A site that mixes exposed hydrophobic side chains with charged ones poses two chemical problems at once. A binder must cover the nonpolar surface closely enough to displace water, yet any charge that it buries along the way needs a new partner. The target here, the phage ABA sandwich domain-containing protein from Novosphingobium resinovorum, presented such a site, with tryptophan and leucine lying among basic and acidic residues.

The target sequence was: MPWNATSTQIAEALRTADAPSREIDDRIWRWVNEKQWGVKGWRYDLEEAPRYTESVDAALTLLPLCDTGERFDYVLEHINGGLTIGCQVGTNDPDAVVFGCNDASAISRACLVAHHREFGR

The starting design was a helical minibinder of 87 residues: MSLKEIIRELVAAVLEYIETGDAAEARRRVDIYIAETRRAVRETGSPLAARLLRTAEEIREVVDRGDNRVPSFEPLMDDVVEIFHSL

Modelled complex:
Amino acid sequence: MPWNATSTQIAEALRTADAPSREIDDRIWRWVNEKQWGVKGWRYDLEEAPRYTESVDAALTLLPLCDTGERFDYVLEHINGGLTIGCQVGTNDPDAVVFGCNDASAISRACLVAHHREFGR
Amino acid sequence: MSLKEIIRELVAAVLEYIETGDAAEARRRVDIYIAETRRAVRETGSPLAARLLRTAEEIREVVDRGDNRVPSFEPLMDDVVEIFHSL
Repeated sequence: MPWNATSTQIAEALRTADAPSREIDDRIWRWVNEKQWGVKGWRYDLEEAPRYTESVDAALTLLPLCDTGERFDYVLEHINGGLTIGCQVGTNDPDAVVFGCNDASAISRACLVAHHREFGR
Repeated sequence: MSLKEIIRELVAAVLEYIETGDAAEARRRVDIYIAETRRAVRETGSPLAARLLRTAEEIREVVDRGDNRVPSFEPLMDDVVEIFHSL
């Protein structure tokens, strides 16, 4: 996965991951910083990335913002006693549910999918 | 200097060069950090230090041709930041 991976490429990495990953966290952080700061984001990339694939609190910071400044709604589901963890962000479409290896990874993946759906990036 | 400190300074030098176009100042700073990285390669034999040295030399080549555009640095900065997170 390239360092400057797109939201789609990162979401695909989250689909295949079986554990929290600092490498995936770093690419999410790069994506966040570029989105927020443009080229100056390189400065912030040199800070420790939030643990997006491990921390639900960190993953929730990825929720897209509405025009009102509020975060999009999300739904997180534990299926088969927690063996399958699904999430969808900003949609009721059951076909939009994405899966992750843990709560944070499922949320992070659903957020990235939502960003691509809503903004193309 | 540690490799992380060298990387922070290289990124700062590139960002300032992109903003100002001051190739002489950028060249002066990059030469300092190339020397620091070359010393780190000699002292540690680290493959990451050697990779950083090569990338810093490519940064100098961009500066030497008077090019201060973002796309010219983008793959080099992506590499430098990746090295930082591999340390």

All structures and outcomes described here were computed predictions, untested by experiment.

The binder met the target through helices 1 and 4. From helix 1, I7, R8 and V11 lay against target L46, while V11 and L15 reached target W42. From helix 4, E74 and M77 also touched W42, and D78, V81 and H85 gathered around target W3. Each mutant was built on, and compared with, the best design then available, called the template.

## Mutant 1: P71E and D79E

As a result of P71E and D79E, predicted affinity rose greatly, and the mutant became the template. Neither helix 4 position made steady contact with the target, before or after. Elsewhere, binder E82 gained a hydrogen bond to target W3, and binder V70 reached target W42 as binder V11 left it. The benefit may have been an indirect adjustment of the helix, and could not be assigned to either substitution alone.

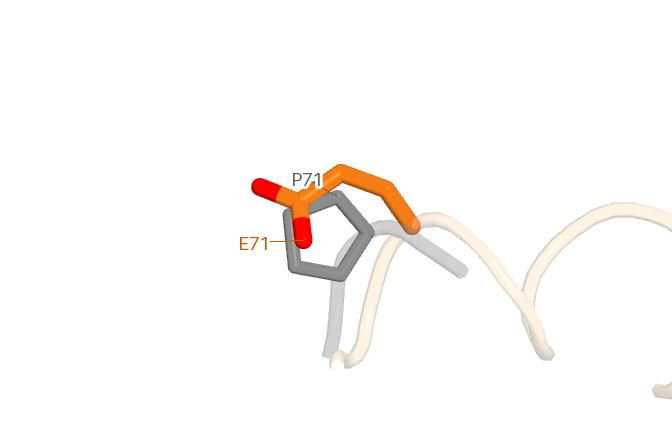
Binder P71E is shown with the old side chain gray and the new one orange; target residues, blue in other close-ups, are too distant to be drawn. The close-ups each come from a single predicted structure, whose polar contacts are dashed; the text follows the consensus of the predictions, so the two can differ.

## Mutant 2: E19D and F84V

Swapping in E19D and F84V left a far weaker predicted binder, which could not be placed reliably on the target. In the template, E19 formed a salt bridge with target K40, and F84 rested on target L46. Both replacements were shorter and may have fallen short of these partners. Neither was kept.

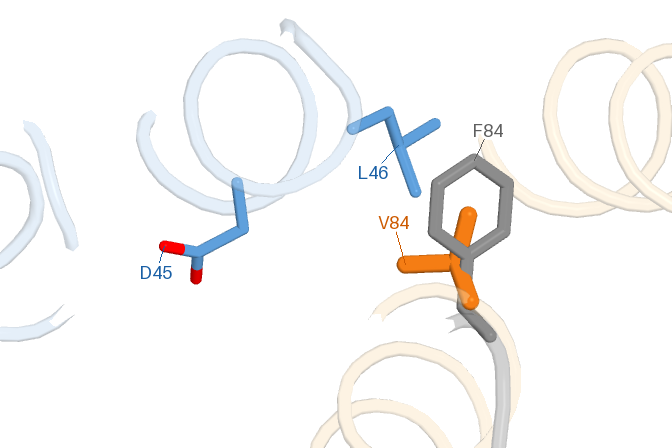
Binder F84V is shown with target D45 and L46.

## Mutant 3: E16Q and E74V

Per the model, E16Q with E74V impaired recognition of the target, so the template stood. Binder position 16 made no steady contact in either form. Valine at 74 removed a negative charge from near target E34 and lay against target V39 and W42, but binder E82 lost its hydrogen bond to target W3. Relief of the repulsion apparently did not cover the pair's costs.

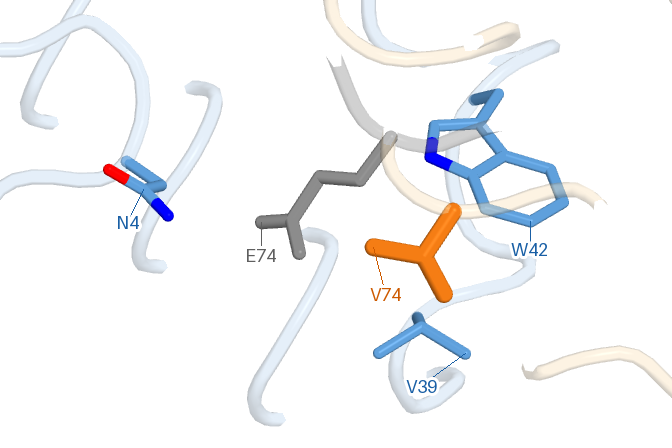
Binder E74V is shown with target N4, V39 and W42.

## Mutant 4: E19R

Introduced into the template, E19R produced a large loss in predicted binding and was dropped. The glutamate on helix 1 had paired with target K40, whereas arginine found no steady partner. Replacing an attraction to lysine with a like charge was the probable cause, and new hydrophobic contacts elsewhere did not compensate.

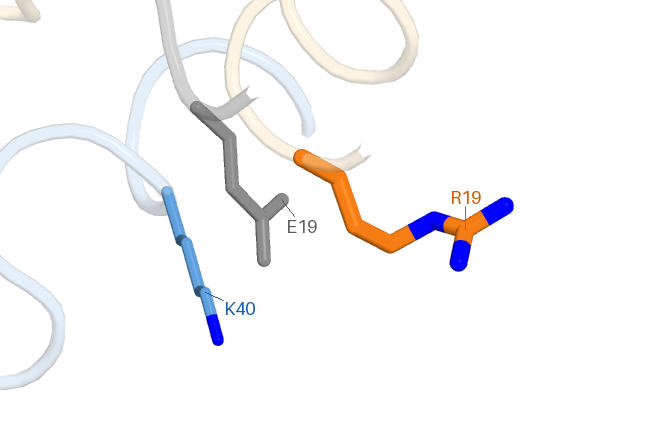
Binder E19R is shown with target K40.

## Mutant 5: E74D and D78L

According to the structural model, E74D with D78L decreased binding sharply, and both were discarded. Binder D74 still touched target W42 and added a hydrogen bond to it. Binder D78, however, had lain against target W3 and formed a salt bridge with target R30, and leucine only grazed them. Loss of that charge pair was a plausible cause, although the substitutions were not separated.

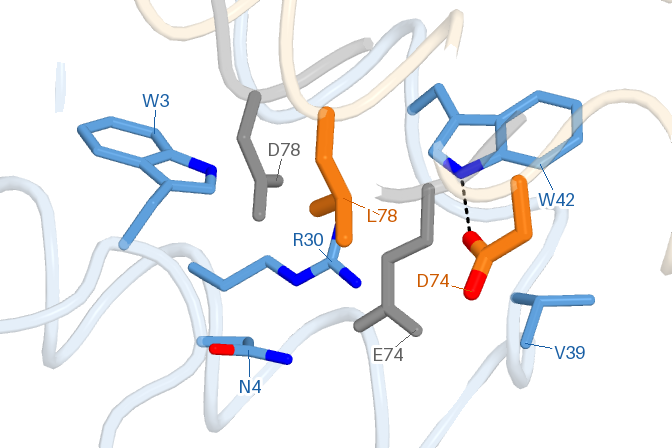
Binder D78L and E74D are shown with target W3, N4, R30, V39 and W42.

## Mutant 6: L15M and E61G

As a result of L15M and E61G, the binder gained predicted affinity, and both entered the template. Binder L15 had by now touched only target R43, but the longer, more flexible methionine reached target W42 as well, as did binder V11 and I18. Binder E74 also exchanged its proximity to target E34 for a salt bridge with target K40. Position 61, on helix 3, made no steady contact, so methionine was the likelier, though unproven, contributor.

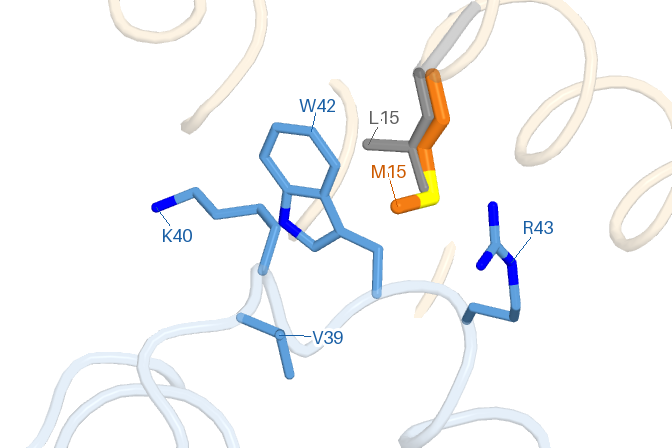
Binder L15M is shown with target V39, K40, W42 and R43.

## Mutant 7: M77W and H85D

Swapping in M77W and H85D gave a much weaker predicted binder with no dependable binding mode, and the template was retained. Binder M77 had pressed against target W42, where a bulky indole may not have fitted. Binder H85 had touched target W3 and hydrogen-bonded to the backbone of target D45. Aspartate would have removed the ring and brought negative charge to a spot already bearing acids.

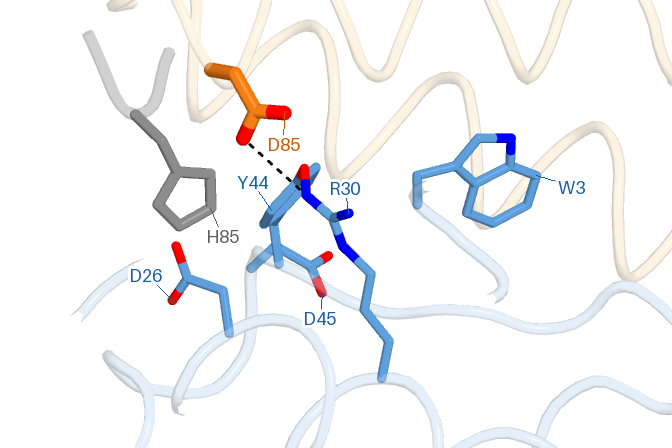
Binder H85D is shown with target W3, D26, R30, Y44 and D45.

## Mutant 8: E74P and H85Y

Per the model, E74P with H85Y severely impaired recognition, and the pair was rejected. Proline, which tends to disrupt helices, gave up target K40 and W42 for target N4. Tyrosine left target W3 for target R22, E23 and D26. The whole binder shifted, and its residues 7, 8 and 11 came away from target L46, suggesting that changes on helix 4 could unseat helix 1.

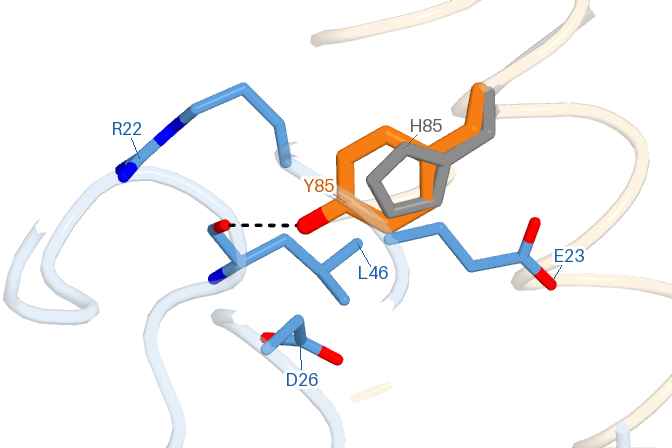
Binder H85Y is shown with target R22, E23, D26 and L46, the old binder being superimposed on the new pose.

## Mutant 9: R8E

Introduced into the template, R8E produced a gain in predicted binding and was carried forward. Both side chains lay against target L46 from helix 1, so the local contacts did not explain the gain. On helix 4, binder H85 acquired a hydrogen bond to target D26. The reversed charge may also have suited a site containing several basic residues.

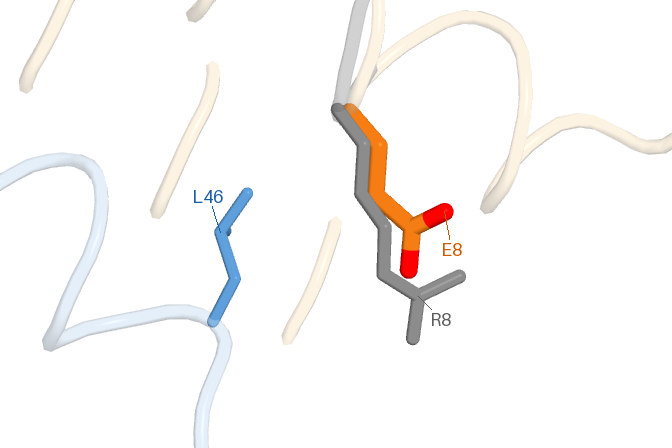
Binder R8E is shown with target L46.

## Mutant 10: A12M and E74D

According to the structural model, A12M with E74D decreased binding, leaving the template unchanged. Methionine at binder position 12 only brushed target R43, as alanine had. Aspartate at 74 kept the salt bridge to target K40 but no longer touched target W42, which also lost a hydrogen bond from binder D78. Glutamate's extra methylene group may have let it serve both partners at once.

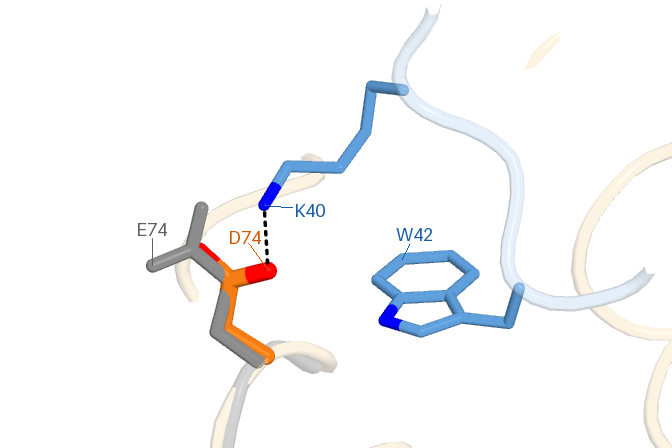
Binder E74D is shown with target K40 and W42.

## Mutant 11: M15E and D78Y

As a result of M15E and D78Y, much predicted affinity was lost, and neither was adopted. Binder E15 preserved methionine's contacts and added backbone hydrogen bonds and a salt bridge to target R43. Tyrosine at 78, however, forfeited the salt bridge to target R30 and the hydrogen bond to target W42, while binder E74 lost its pairing with target K40. The new polar bonds, which carry a desolvation cost, seemingly could not offset these losses.

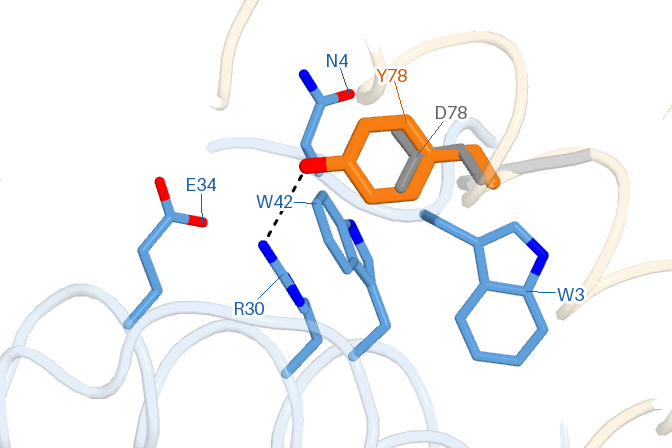
Binder D78Y is shown with target W3, N4, R30, E34 and W42.

## Mutant 12: A12W and E74D

Swapping in A12W and E74D left the binder far weaker in the prediction, and the template stood. Tryptophan reached target R43 more fully than alanine had. Binder D74 still touched target K40, but without the salt bridge or the contact with target W42. The large ring on helix 1 may have made the shorter acid harder to position.

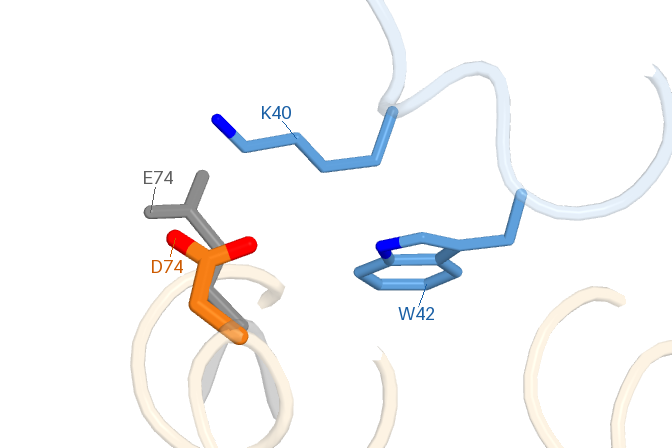
Binder E74D is shown beside target K40 and W42.

## Mutant 13: E8R and E82R

Per the model, E8R with E82R greatly impaired recognition, and both were set aside. The first reversed an earlier favorable substitution, and this arginine scarcely reached target L46. Binder E82 had hydrogen-bonded to target W3 and formed a salt bridge with target R27. Arginine at 82 did neither and was probably repelled by R27.

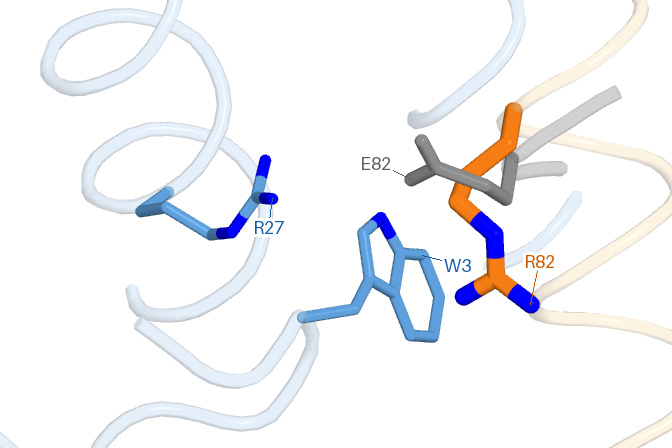
Binder E82R is shown with target W3 and R27.

## Mutant 14: V81R and H85K

Introduced into the template, V81R and H85K produced a large loss in computed binding, and neither was kept. No trustworthy arrangement of the complex emerged. Binder V81 had nestled among target W3, W42 and D45, a space probably ill suited to a long, charged side chain. Lysine at 85 was unlikely to reproduce both histidine's ring contact and its hydrogen bonds.

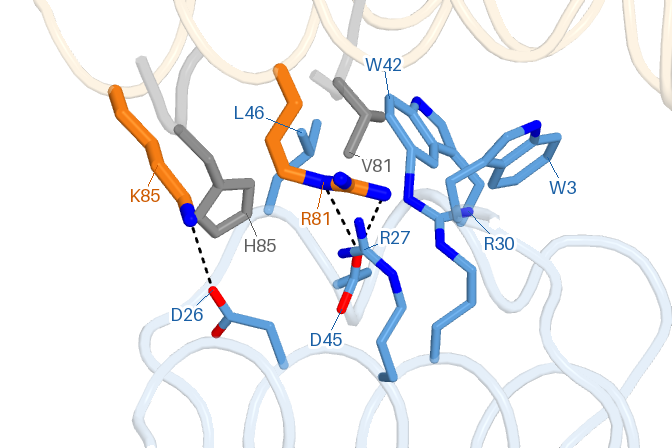
Binder V81R and H85K are shown with target W3, D26, R27, R30, W42, D45 and L46.

## Mutant 15: D78Y and V81Y

According to the structural model, D78Y with V81Y decreased binding greatly, so the template remained. Binder Y78 offered target R30 a hydrogen bond in place of a salt bridge. Binder Y81 kept valine's partners and added target L46, but binder I7 lost L46, and binder V11 lost target W42 and R43. The extra bulk on helix 4 may have propped helix 1 away from the surface.

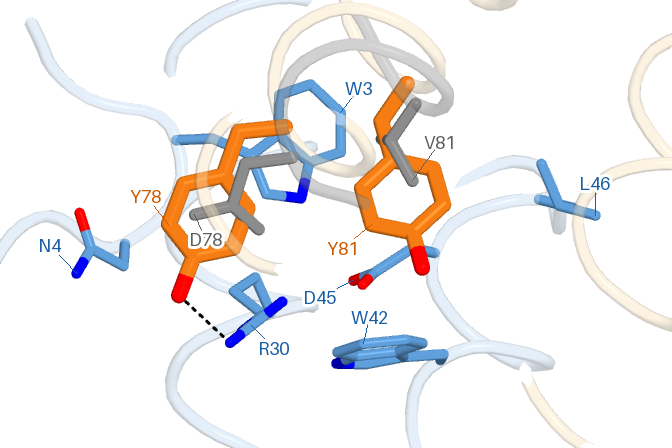
Binder V81Y and D78Y are shown with target W3, N4, R30, W42, D45 and L46.

## Mutant 16: M77F

As a result of M77F, predicted affinity fell steeply, and the mutant was discarded. Binder M77 had lain against target W42, and with phenylalanine the complex could no longer be modelled with confidence. Since both side chains are hydrophobic, shape was the likely issue. A flexible chain may have fitted where a rigid ring could not, consistent with the earlier mutant containing M77W.

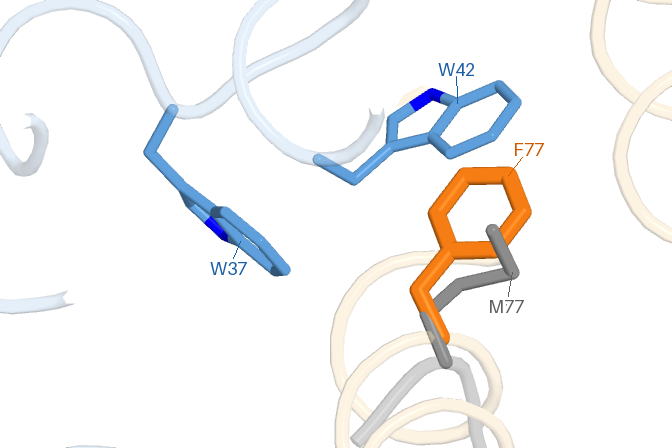
Binder M77F is shown with target W37 and W42.

## Mutant 17: A12L and D78L

Swapping in A12L and D78L made a far weaker predicted binder, which was not retained. Binder L12 gained contact with target R43. Binder L78 stayed against target W3 but could neither pair with target R30 nor hydrogen-bond to target W42, and the bridge from binder E74 to target K40 also disappeared. Hydrophobic contact again appeared a poor replacement for the carboxylate at 78.

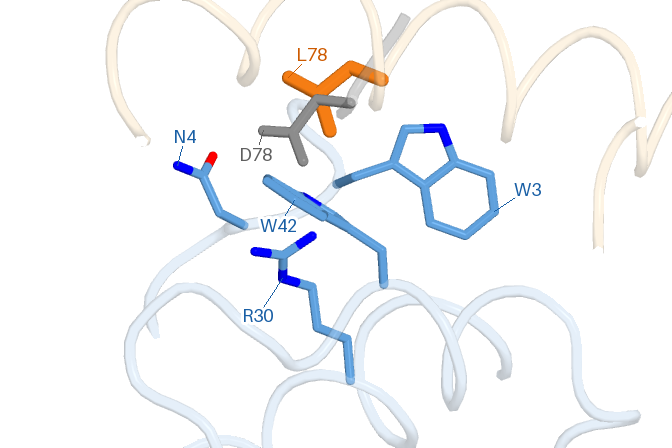
Binder D78L is shown with target W3, N4, R30 and W42.

## Mutant 18: E8D and F73Y

Per the model, E8D with F73Y strongly impaired recognition, and the template was kept. The shorter acid at binder position 8 scarcely reached target L46, while position 73 only skimmed target W42 with either ring. Farther away, binder E82 lost its bonds to target W3 and R27, and binder H85 its bond to target D26. The local contacts did not explain how such conservative changes spread so far.

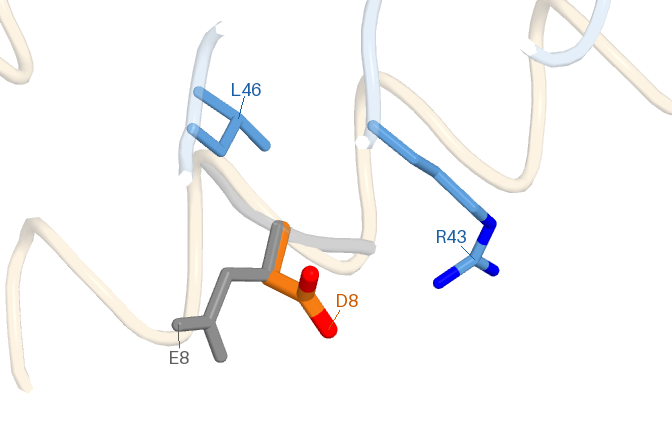
Binder E8D is shown with target R43 and L46.

## Mutant 19: M15A and E74A

Introduced into the template, M15A and E74A produced a large loss in predicted binding and were rejected. Binder A15 touched target V39 instead of W42 and R43, and binder A74 lost the salt bridge to target K40 and hardly reached W42. Binder D78 also lost its contacts with both target tryptophans. Truncation on both helices probably left W42 poorly covered.

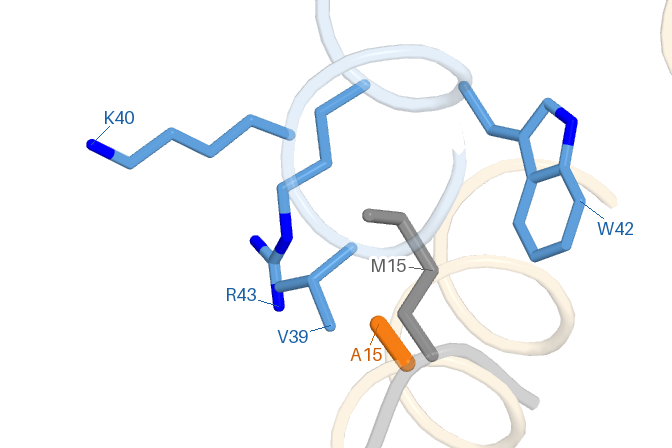
Binder M15A is shown with target V39, K40, W42 and R43.

## What the predictions favored

The best design was mutant 9, which carried R8E, L15M, E61G, P71E and D79E. It had a confidently modelled interface and was predicted to bind far better than the starting design.

Its sequence was: MSLKEIIEELVAAVMEYIETGDAAEARRRVDIYIAETRRAVRETGSPLAARLLRTAEEIRGVVDRGDNRVESFEPLMDEVVEIFHSL

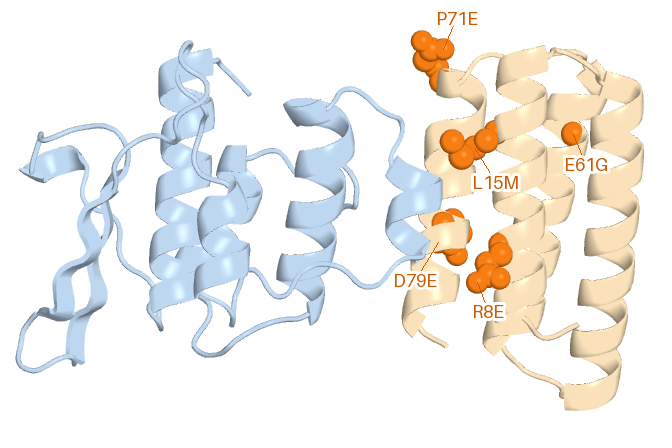
The final complex is shown with the target pale blue, the binder pale orange and the side chains that differ from the start as orange spheres.

The predictions favored covering the target's hydrophobic residues mainly with aliphatic side chains. Binder V11, M15, I18, V70, M77 and V81 surrounded target W42, while binder I7, E8, V11 and F84 covered target L46. Flexible methionines at 15 and 77 and a compact valine at 81 suited this surface.

Around that core, they favored acids facing the target's bases: binder E74 with target K40, binder D78 with target R30, and binder E82 with target R27. Each also engaged a target tryptophan, as did binder H85, which hydrogen-bonded to target D26 and the backbone of target D45. Glutamate was preferred to arginine at binder positions 8 and 19, although the early salt bridge from E19 was not among the final contacts.

The changes to avoid were aromatic rings at 77, 78 or 81, positive charge at 8, 19, 81, 82 or 85, and shortening or removal of the interface acids. Larger residues at position 12 rescued none of the mutants that carried them. Most of these inferences came from paired substitutions, and only R8E, E19R and M77F were examined alone.